Q: The target is a DUF4440 domain-containing protein from Gammaproteobacteria: MDILIEQEVALHQPDVRHNKQEVARLVHPSFREVGKSGRSFDFDTIMEMMAEEKTSLGHIHSQDFEIIPLEPSTHLLLYRTAWIDKLGTKAHFTKRSSIWSFNGENWQLKYHQGTPCEEFELVT

The starting binder is this nanobody, numbered sequentially: QVQLQESGGGLVQPGGSLRLSCAASGRIDSRDLMSWFRQAPGKEREFVAVAFGSGGGAFYADSVQGRFTVSRDDAKNTVYLQMNSLKPEDTAVYYCAIIIYRSARSSKNYWGQGTQVTVSA

Here is the predicted structure of the unmutated complex.
């Protein structure tokens, strides 16, 4: 199941996010996300938003992955992230949950939600 | 390159059983997917079952749930399909399929050549 962690991390990367074919491979067409503001996003919306994102010199750091089987074909992924800017400043500490579902051929992301949280120590 | 060879097909009466095997020529990691598909004459190929590695269980198409059991032996790079209570509508060419994950961005699908299963009185 470490492939689900790798696919989650791949969706954080700018080159994947700007590639509609890669996003469509990894994300289920019925995808839903709730942002920190409480806004809901669907597949079409995140495809457009990702395609138009500006490239940043910072990056997302992720750690503390936990995979919880809900069904053999459906897994809940829990983890924590922080944004690290070009100067090494840490921000936007977030606890995240994702649901990955097997569609008969591939694992696809079906749900994502991040909730802001208190700062935590980054593991390098 | 991974090569797949199915075996165990044949002619069986309704209600009978068959066990299919699929041996892979390369090492199969627990993250890789080992699946069975089938294609009946004049129909599109359809998903039958997948065996997840490392105690991840299995997932089945509704049409075979409760009658078919998929399993894998990663040490032998082999996936099995035990087919019980066979019905005429199970008649098809059965294909083994494996998805090898090299990374989140690089996966490769491999297909066997198929084995015929015929369920007829």
């Amino acid at each position: 199941m470490d492939i689900l962690i790798e696919q989650e991390v791949a969706l954080h990367q700018p080159d994947v996010r700007h590639n509609k074919q890669e996003v469509a491979r990894l994300v289920h067409p019925s995808f839903r996300e709730v942002g920190k503001s409480g806004r809901s996003f669907d597949f079409d919306t995140i495809m457009e938003m990702m395609a138009e994102e500006k490239t940043s010199l910072g990056h997302i750091h992720s750690q503390d992955f936990e995979i919880i089987p809900l069904e053999p074909s459906t897994h809940l992924l829990l983890y924590r992230t922080a944004w690290i800017d070009k100067l090494g400043t840490k921000a936007h500490f977030t606890k995240r949950s994702s649901i990955w579902s097997f569609n008969g051929e591939n694992w696809q992301l079906k749900y994502h939600q991040g909730t802001p949280c208190e700062e935590f120590e980054l593991v390098t | 390159q991974v090569q797949l060879q199915e075996s165990g097909g044949g002619l069986v009466q309704p209600g009978g059983s068959l066990r299919l095997s699929c041996a892979a020529s390369g090492r199969i990691d627990s993250r890789d997917l080992m699946s069975w598909f089938r294609q009946a004459p004049g129909k599109e190929r359809e998903f039958v079952a997948v065996a997840f590695g490392s105690g991840g269980g299995a997932f089945y198409a509704d049409s075979v749930q409760g009658r078919f059991t998929v399993s894998r032996d990663d040490a032998k790079n082999t996936v099995y399909l035990q087919m019980n209570s066979l019905k005429p509508e199970d008649t098809a060419v059965y294909y083994c399929a494996i998805i090898i994950y090299r990374s989140a961005r690089s996966s490769k699908n491999y297909w066997g050549q198929g084995t015929q299963v015929t369920v007829s009185a």

A: All structures and effects discussed here are a structural model's predictions, plausible but unverified by measurement.

Q: In the binder's CDR3, Tyr101 rests against target Ile3. Does Tyr101Phe compromise recognition?

A: No, predicted recognition is about the same. Phenylalanine keeps that contact, suggesting the hydroxyl adds little here. The starting design remains the template, the best so far.

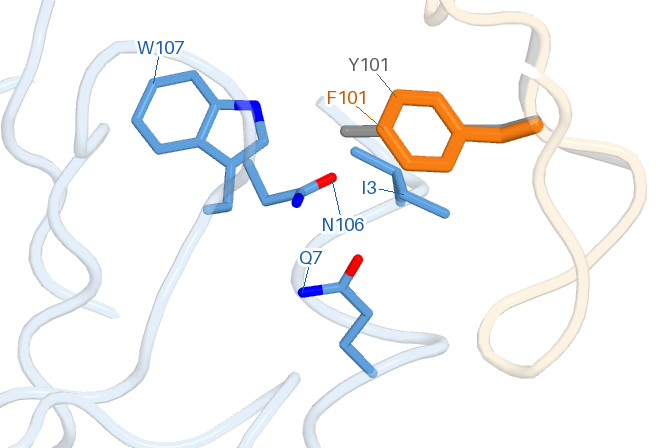
Tyr101Phe near target Ile3 and Trp107, with the old side chain gray, the new one orange and target residues blue. Here and below, any dashes link polar atoms that lie close in one sampled model; only those that persist from model to model count as bonds in the text.

Q: Asp29, in CDR1, has no lasting target contact. Is predicted binding lower or higher after Asp29Leu?

A: Higher, and this candidate becomes the template. Leucine makes no lasting contact either, so contacts don't explain the gain.

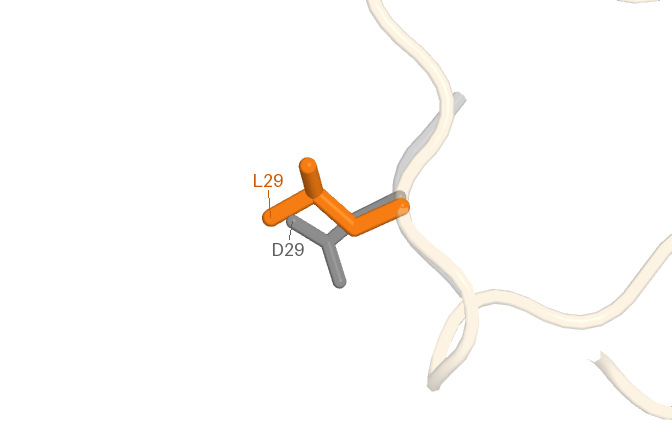
Asp29Leu, with no target residue close enough to show.

Q: Phe52, in CDR2, nestles against target Pro72, Ser73, Phe102 and Trp107, while CDR3's Ser103 grazes target Ile3 and Glu6. What would you expect Phe52Trp/Ser103Lys to do to binding?

A: Probably weaken it greatly, so the template stays. The model cannot place this candidate reliably. Either larger side chain might crowd the interface, but their effects can't be separated.

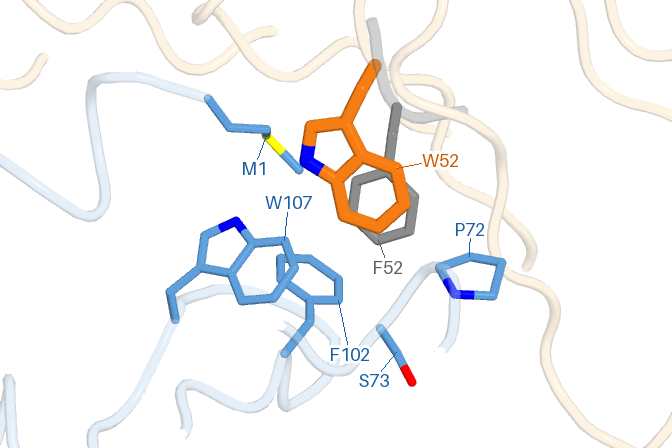
Phe52Trp among target Pro72, Ser73, Phe102 and Trp107.

Q: CDR1's Leu33 lies against target Phe102. Is Leu33Tyr expected to enhance or reduce affinity?

A: It is expected to reduce it, so leucine stays. Tyrosine adds packing and a hydrogen bond to target Trp107, but binder Arg31 loses target Ile3 and Glu6, and binder Phe47 loses target Phe102. The bulky ring may shift its neighbors.

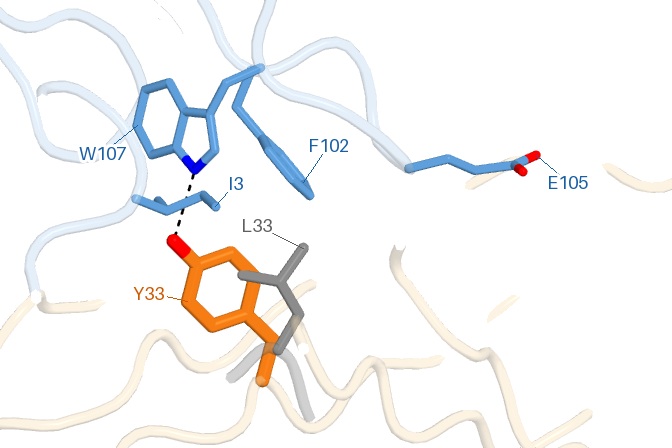
Leu33Tyr beside target Phe102 and Trp107.

Q: CDR3's Ala104 touches target Glu6 and Gln7, and its backbone hydrogen-bonds to target Arg25. Will the target be bound less tightly after Ala104Ser?

A: Yes, less tightly, the model predicts, and alanine stays. The contacts are unchanged and offer no explanation; perhaps a hydroxyl is costly to bury here.

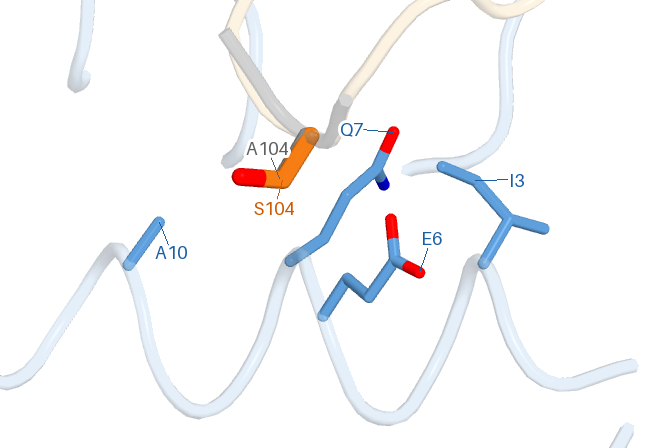
Ala104Ser beside target Glu6 and Gln7.

Q: Binder Leu33 meets target Phe102, and CDR2's Ala58 only brushes target Pro72. How would you describe the predicted impact of Leu33Ile/Ala58Thr on binding?

A: Negative, most likely, so neither is kept. Isoleucine also reaches target Trp107, while threonine remains peripheral. Other contacts appear, but binder Arg31 loses target Ile3 and binder Phe47 loses target Phe102. The resemblance to Leu33Tyr hints at disturbed packing around position 33, without clearing threonine.

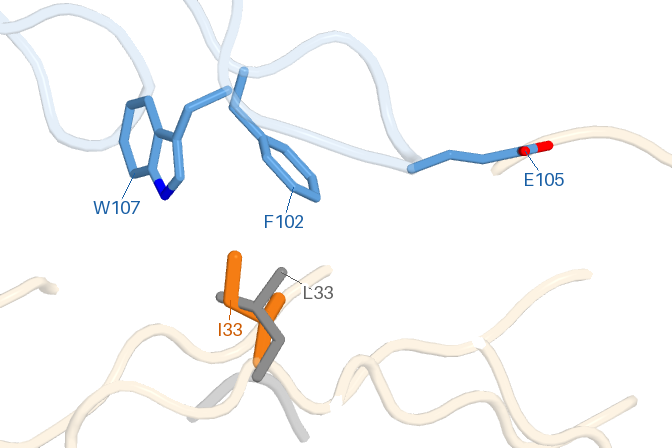
Leu33Ile near target Phe102, Glu105 and Trp107.

Q: CDR2's Phe59 leans on target Ser73 and Phe102, and binder Tyr101 on target Ile3. Does Phe59Tyr/Tyr101Asp compromise recognition?

A: Yes, predicted recognition is severely compromised, and the template stands. No dependable complex emerges. Replacing a ring with a charge beside hydrophobic Ile3 could be costly, though Phe59Tyr may contribute.

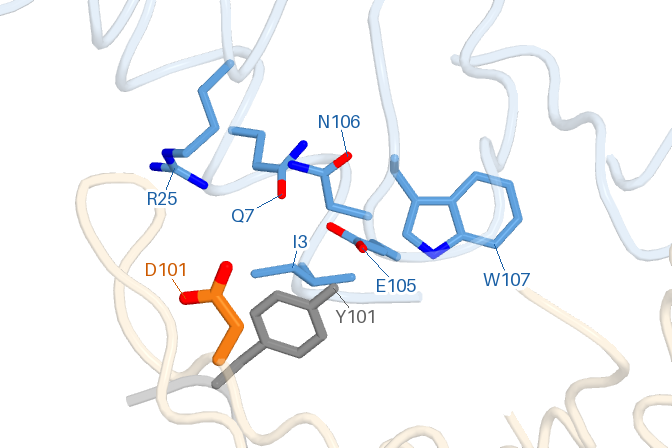
Tyr101Asp near target Ile3, Glu105 and Trp107.

Q: CDR2's Ser54 has no persistent target contact, while binder Tyr101 touches target Ile3. Is predicted binding lower or higher after Ser54Gly/Tyr101Phe?

A: Higher, and both substitutions join Leu29 in the template. Phenylalanine keeps the Ile3 contact, glycine gains none, and binder Arg105 loses target Gln13. Since Tyr101Phe alone is neutral in the starting design, glycine seems the likelier cause, perhaps by easing a loop turn.

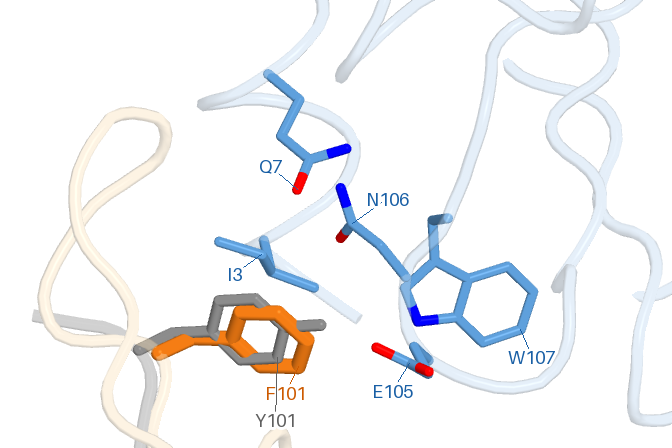
Tyr101Phe near target Ile3, Gln7 and Trp107.

Q: Binder Phe52 sits against target Pro72, Ser73, Phe102 and Trp107. CDR3's Arg105 forms a salt bridge with target Asp15 and touches target Val16. What would you expect from Phe52Trp/Arg105Trp?

A: Probably much weaker binding, by the prediction, so both are dropped. The binder has no trustworthy placement. Tryptophan cannot form arginine's salt bridge, and both candidates containing Trp52 fare badly, but neither substitution is isolated.

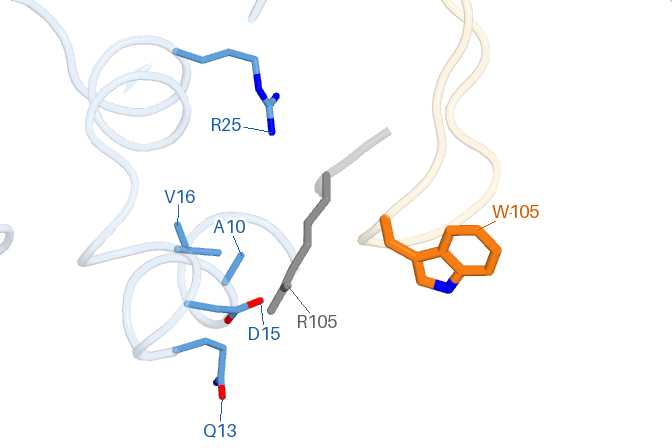
Arg105Trp, laid onto the earlier design's pose, near target Asp15 and Val16.

Q: CDR1's Arg31 forms salt bridges with target Asp2 and Glu6 and, like binder Phe101, touches target Ile3. Is Arg31Asn/Phe101Tyr expected to enhance or reduce affinity?

A: It is expected to reduce it sharply, leaving the template unchanged. Both new residues touch Ile3, and the salt bridges disappear. Asparagine is the likelier cause, given how alike the two rings behave, but that doesn't establish that the bridges are needed.

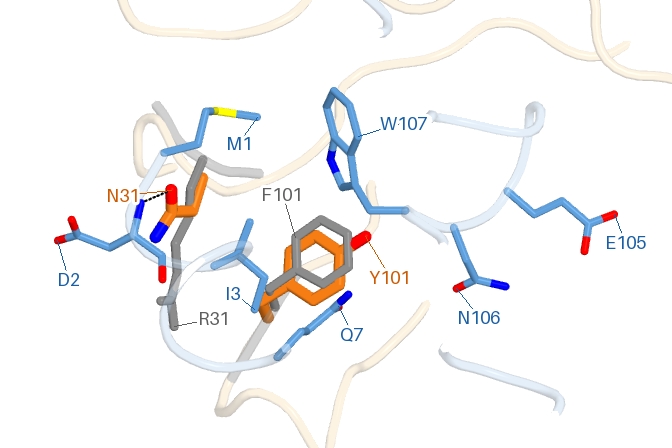
Arg31Asn/Phe101Tyr near target Asp2, Ile3 and Trp107.

Q: The binder's Ser107, in CDR3, has no stable target contact. Will the target be bound less tightly after Ser107Gln?

A: No, about equally tightly in the model, so serine stays. Glutamine only skims target Arg25, Glu105 and Asn106, while binder Arg31 loses its bridge to target Asp2.

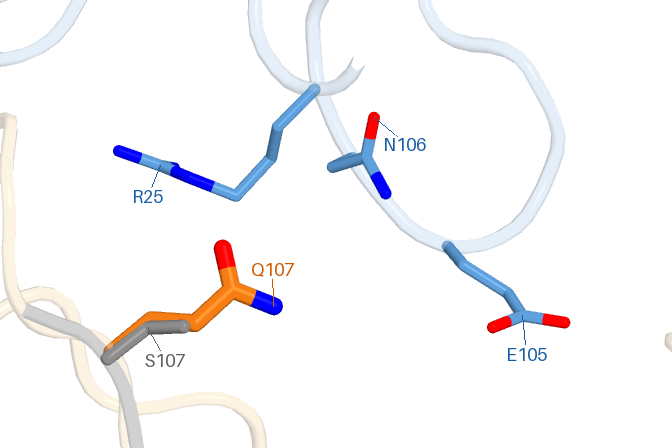
Ser107Gln near target Arg25, Glu105 and Asn106.

Q: Binder Leu33 and CDR2's Val50 both press against target Phe102. How would you describe the predicted impact of Leu33Met/Val50Ile?

A: Strongly negative, most likely, and neither is kept. Both still touch Phe102, methionine reaches target Trp107, and binder Arg105 regains target Gln13. Despite the added contacts, one or both substitutions may overfill a snug patch.

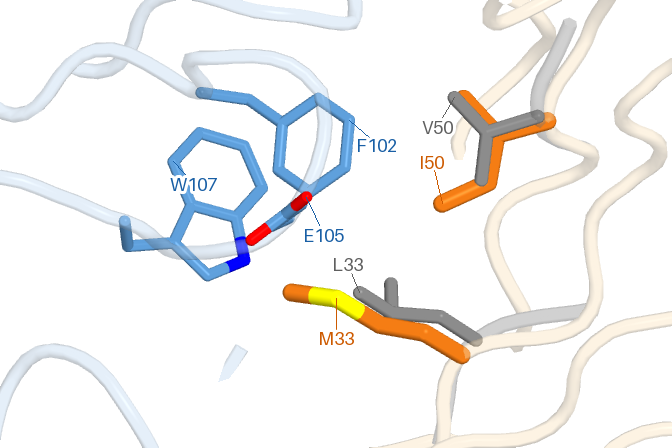
Leu33Met/Val50Ile beside target Phe102 and Trp107.

Q: Binder Phe101 rests on target Ile3. Does Phe101Tyr alone compromise recognition?

A: No, modelled recognition is essentially unaffected, and the template keeps phenylalanine. Tyrosine makes the same contact. This points to Ser54Gly for the earlier gain and Arg31Asn for the earlier loss.

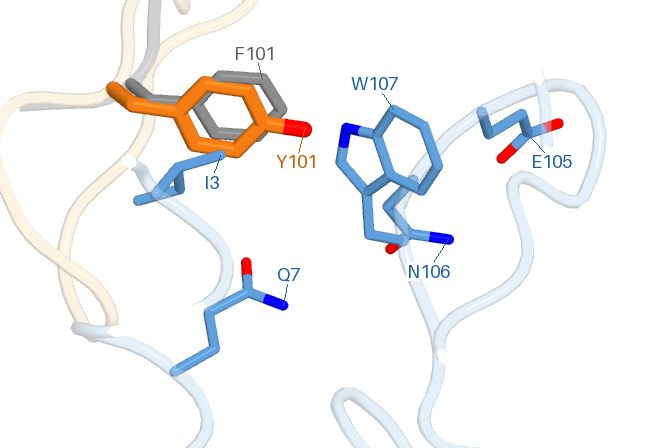
Phe101Tyr near target Ile3, Gln7 and Trp107.

Q: Binder Ala104 fits against target Glu6 and Gln7, its backbone bonded to target Arg25. Is predicted binding lower or higher after Ala104Tyr?

A: Much lower, so alanine stays. Tyrosine keeps those contacts, reaches target Ala10 and Val16, and adds a backbone hydrogen bond to Glu6, but binder Arg105 loses Val16. With serine also unfavorable, the site seems to suit a small, nonpolar side chain.

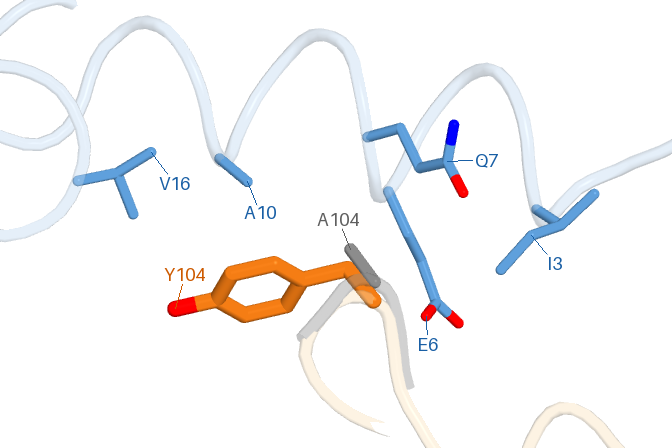
Ala104Tyr among target Glu6, Gln7, Ala10 and Val16.

Q: Next to that alanine, binder Arg105 pairs with target Asp15 and touches target Val16. What would you expect Ala104Asp/Arg105Lys to do to binding?

A: Probably weaken it drastically, according to the model, so the template holds. No reliable bound arrangement is found. Target Glu6 may repel aspartate, and lysine may pair less well than arginine; either could be responsible.

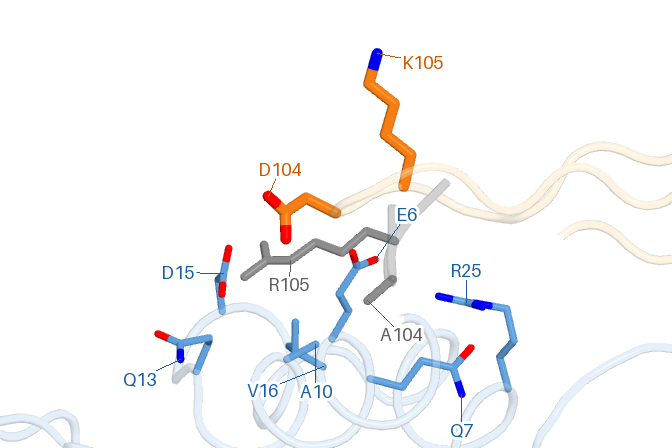
Ala104Asp/Arg105Lys near target Glu6, Asp15 and Arg25.

Q: Binder Arg31 bridges to target Asp2 and Glu6, and shares target Ile3 with binder Phe101. Is Arg31Ala/Phe101Tyr expected to enhance or reduce affinity?

A: It is expected to enhance it, making this the template. Alanine has no persistent target contact. Tyrosine keeps Ile3 and hydrogen-bonds to target Trp107, binder Ala104 gains a backbone hydrogen bond to Glu6, and binder Phe47 loses target Phe102. Since Phe101Tyr alone is neutral, alanine appears decisive, perhaps letting CDR3 settle in a way arginine and asparagine do not.

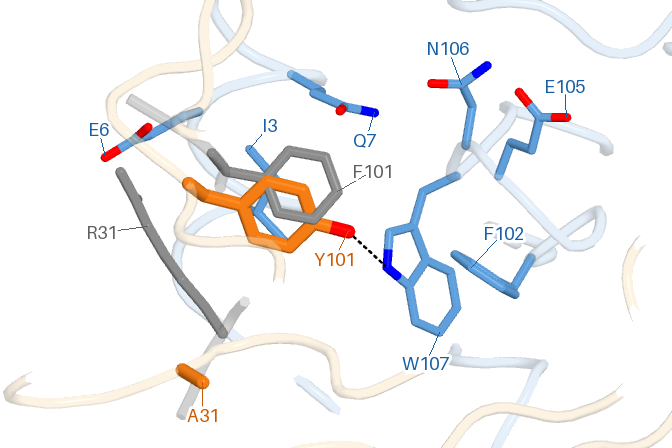
Arg31Ala/Phe101Tyr near target Ile3, Glu6 and Trp107.

Q: Which design is best overall?

A: The one carrying Asp29Leu/Arg31Ala/Ser54Gly, with Tyr101 restored, is predicted to bind far better than the start: QVQLQESGGGLVQPGGSLRLSCAASGRILSADLMSWFRQAPGKEREFVAVAFGGGGGAFYADSVQGRFTVSRDDAKNTVYLQMNSLKPEDTAVYYCAIIIYRSARSSKNYWGQGTQVTVSA

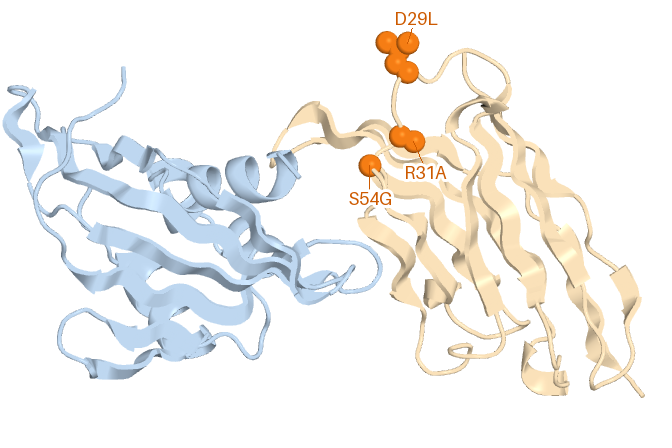
The final complex, with the target pale blue, the binder pale orange and side chains differing from the start as orange spheres.

Q: What does this target want from a binder?

A: The predictions favor closely fitted hydrophobic side chains around target Phe102: binder Leu33, Val50, Phe52 and Phe59, with Phe52 also meeting target Pro72, Ser73 and Trp107. The binder's framework Phe37 and Phe47 cover target Glu105 and Gly104.

In CDR3, they favor an aromatic ring at 101 against target Ile3, and alanine at 104 against target Glu6 and Gln7. Binder Arg105 seems worth keeping opposite target Asp15, although, like Val50, Phe52 and Phe59, it is only changed in paired substitutions.

The predicted gains come from binder positions left without lasting target contacts: leucine at 29, alanine at 31 and glycine at 54. The predictions argue against asparagine at 31, larger or polar residues at 104, and extra bulk around target Phe102, even when that bulk adds contacts.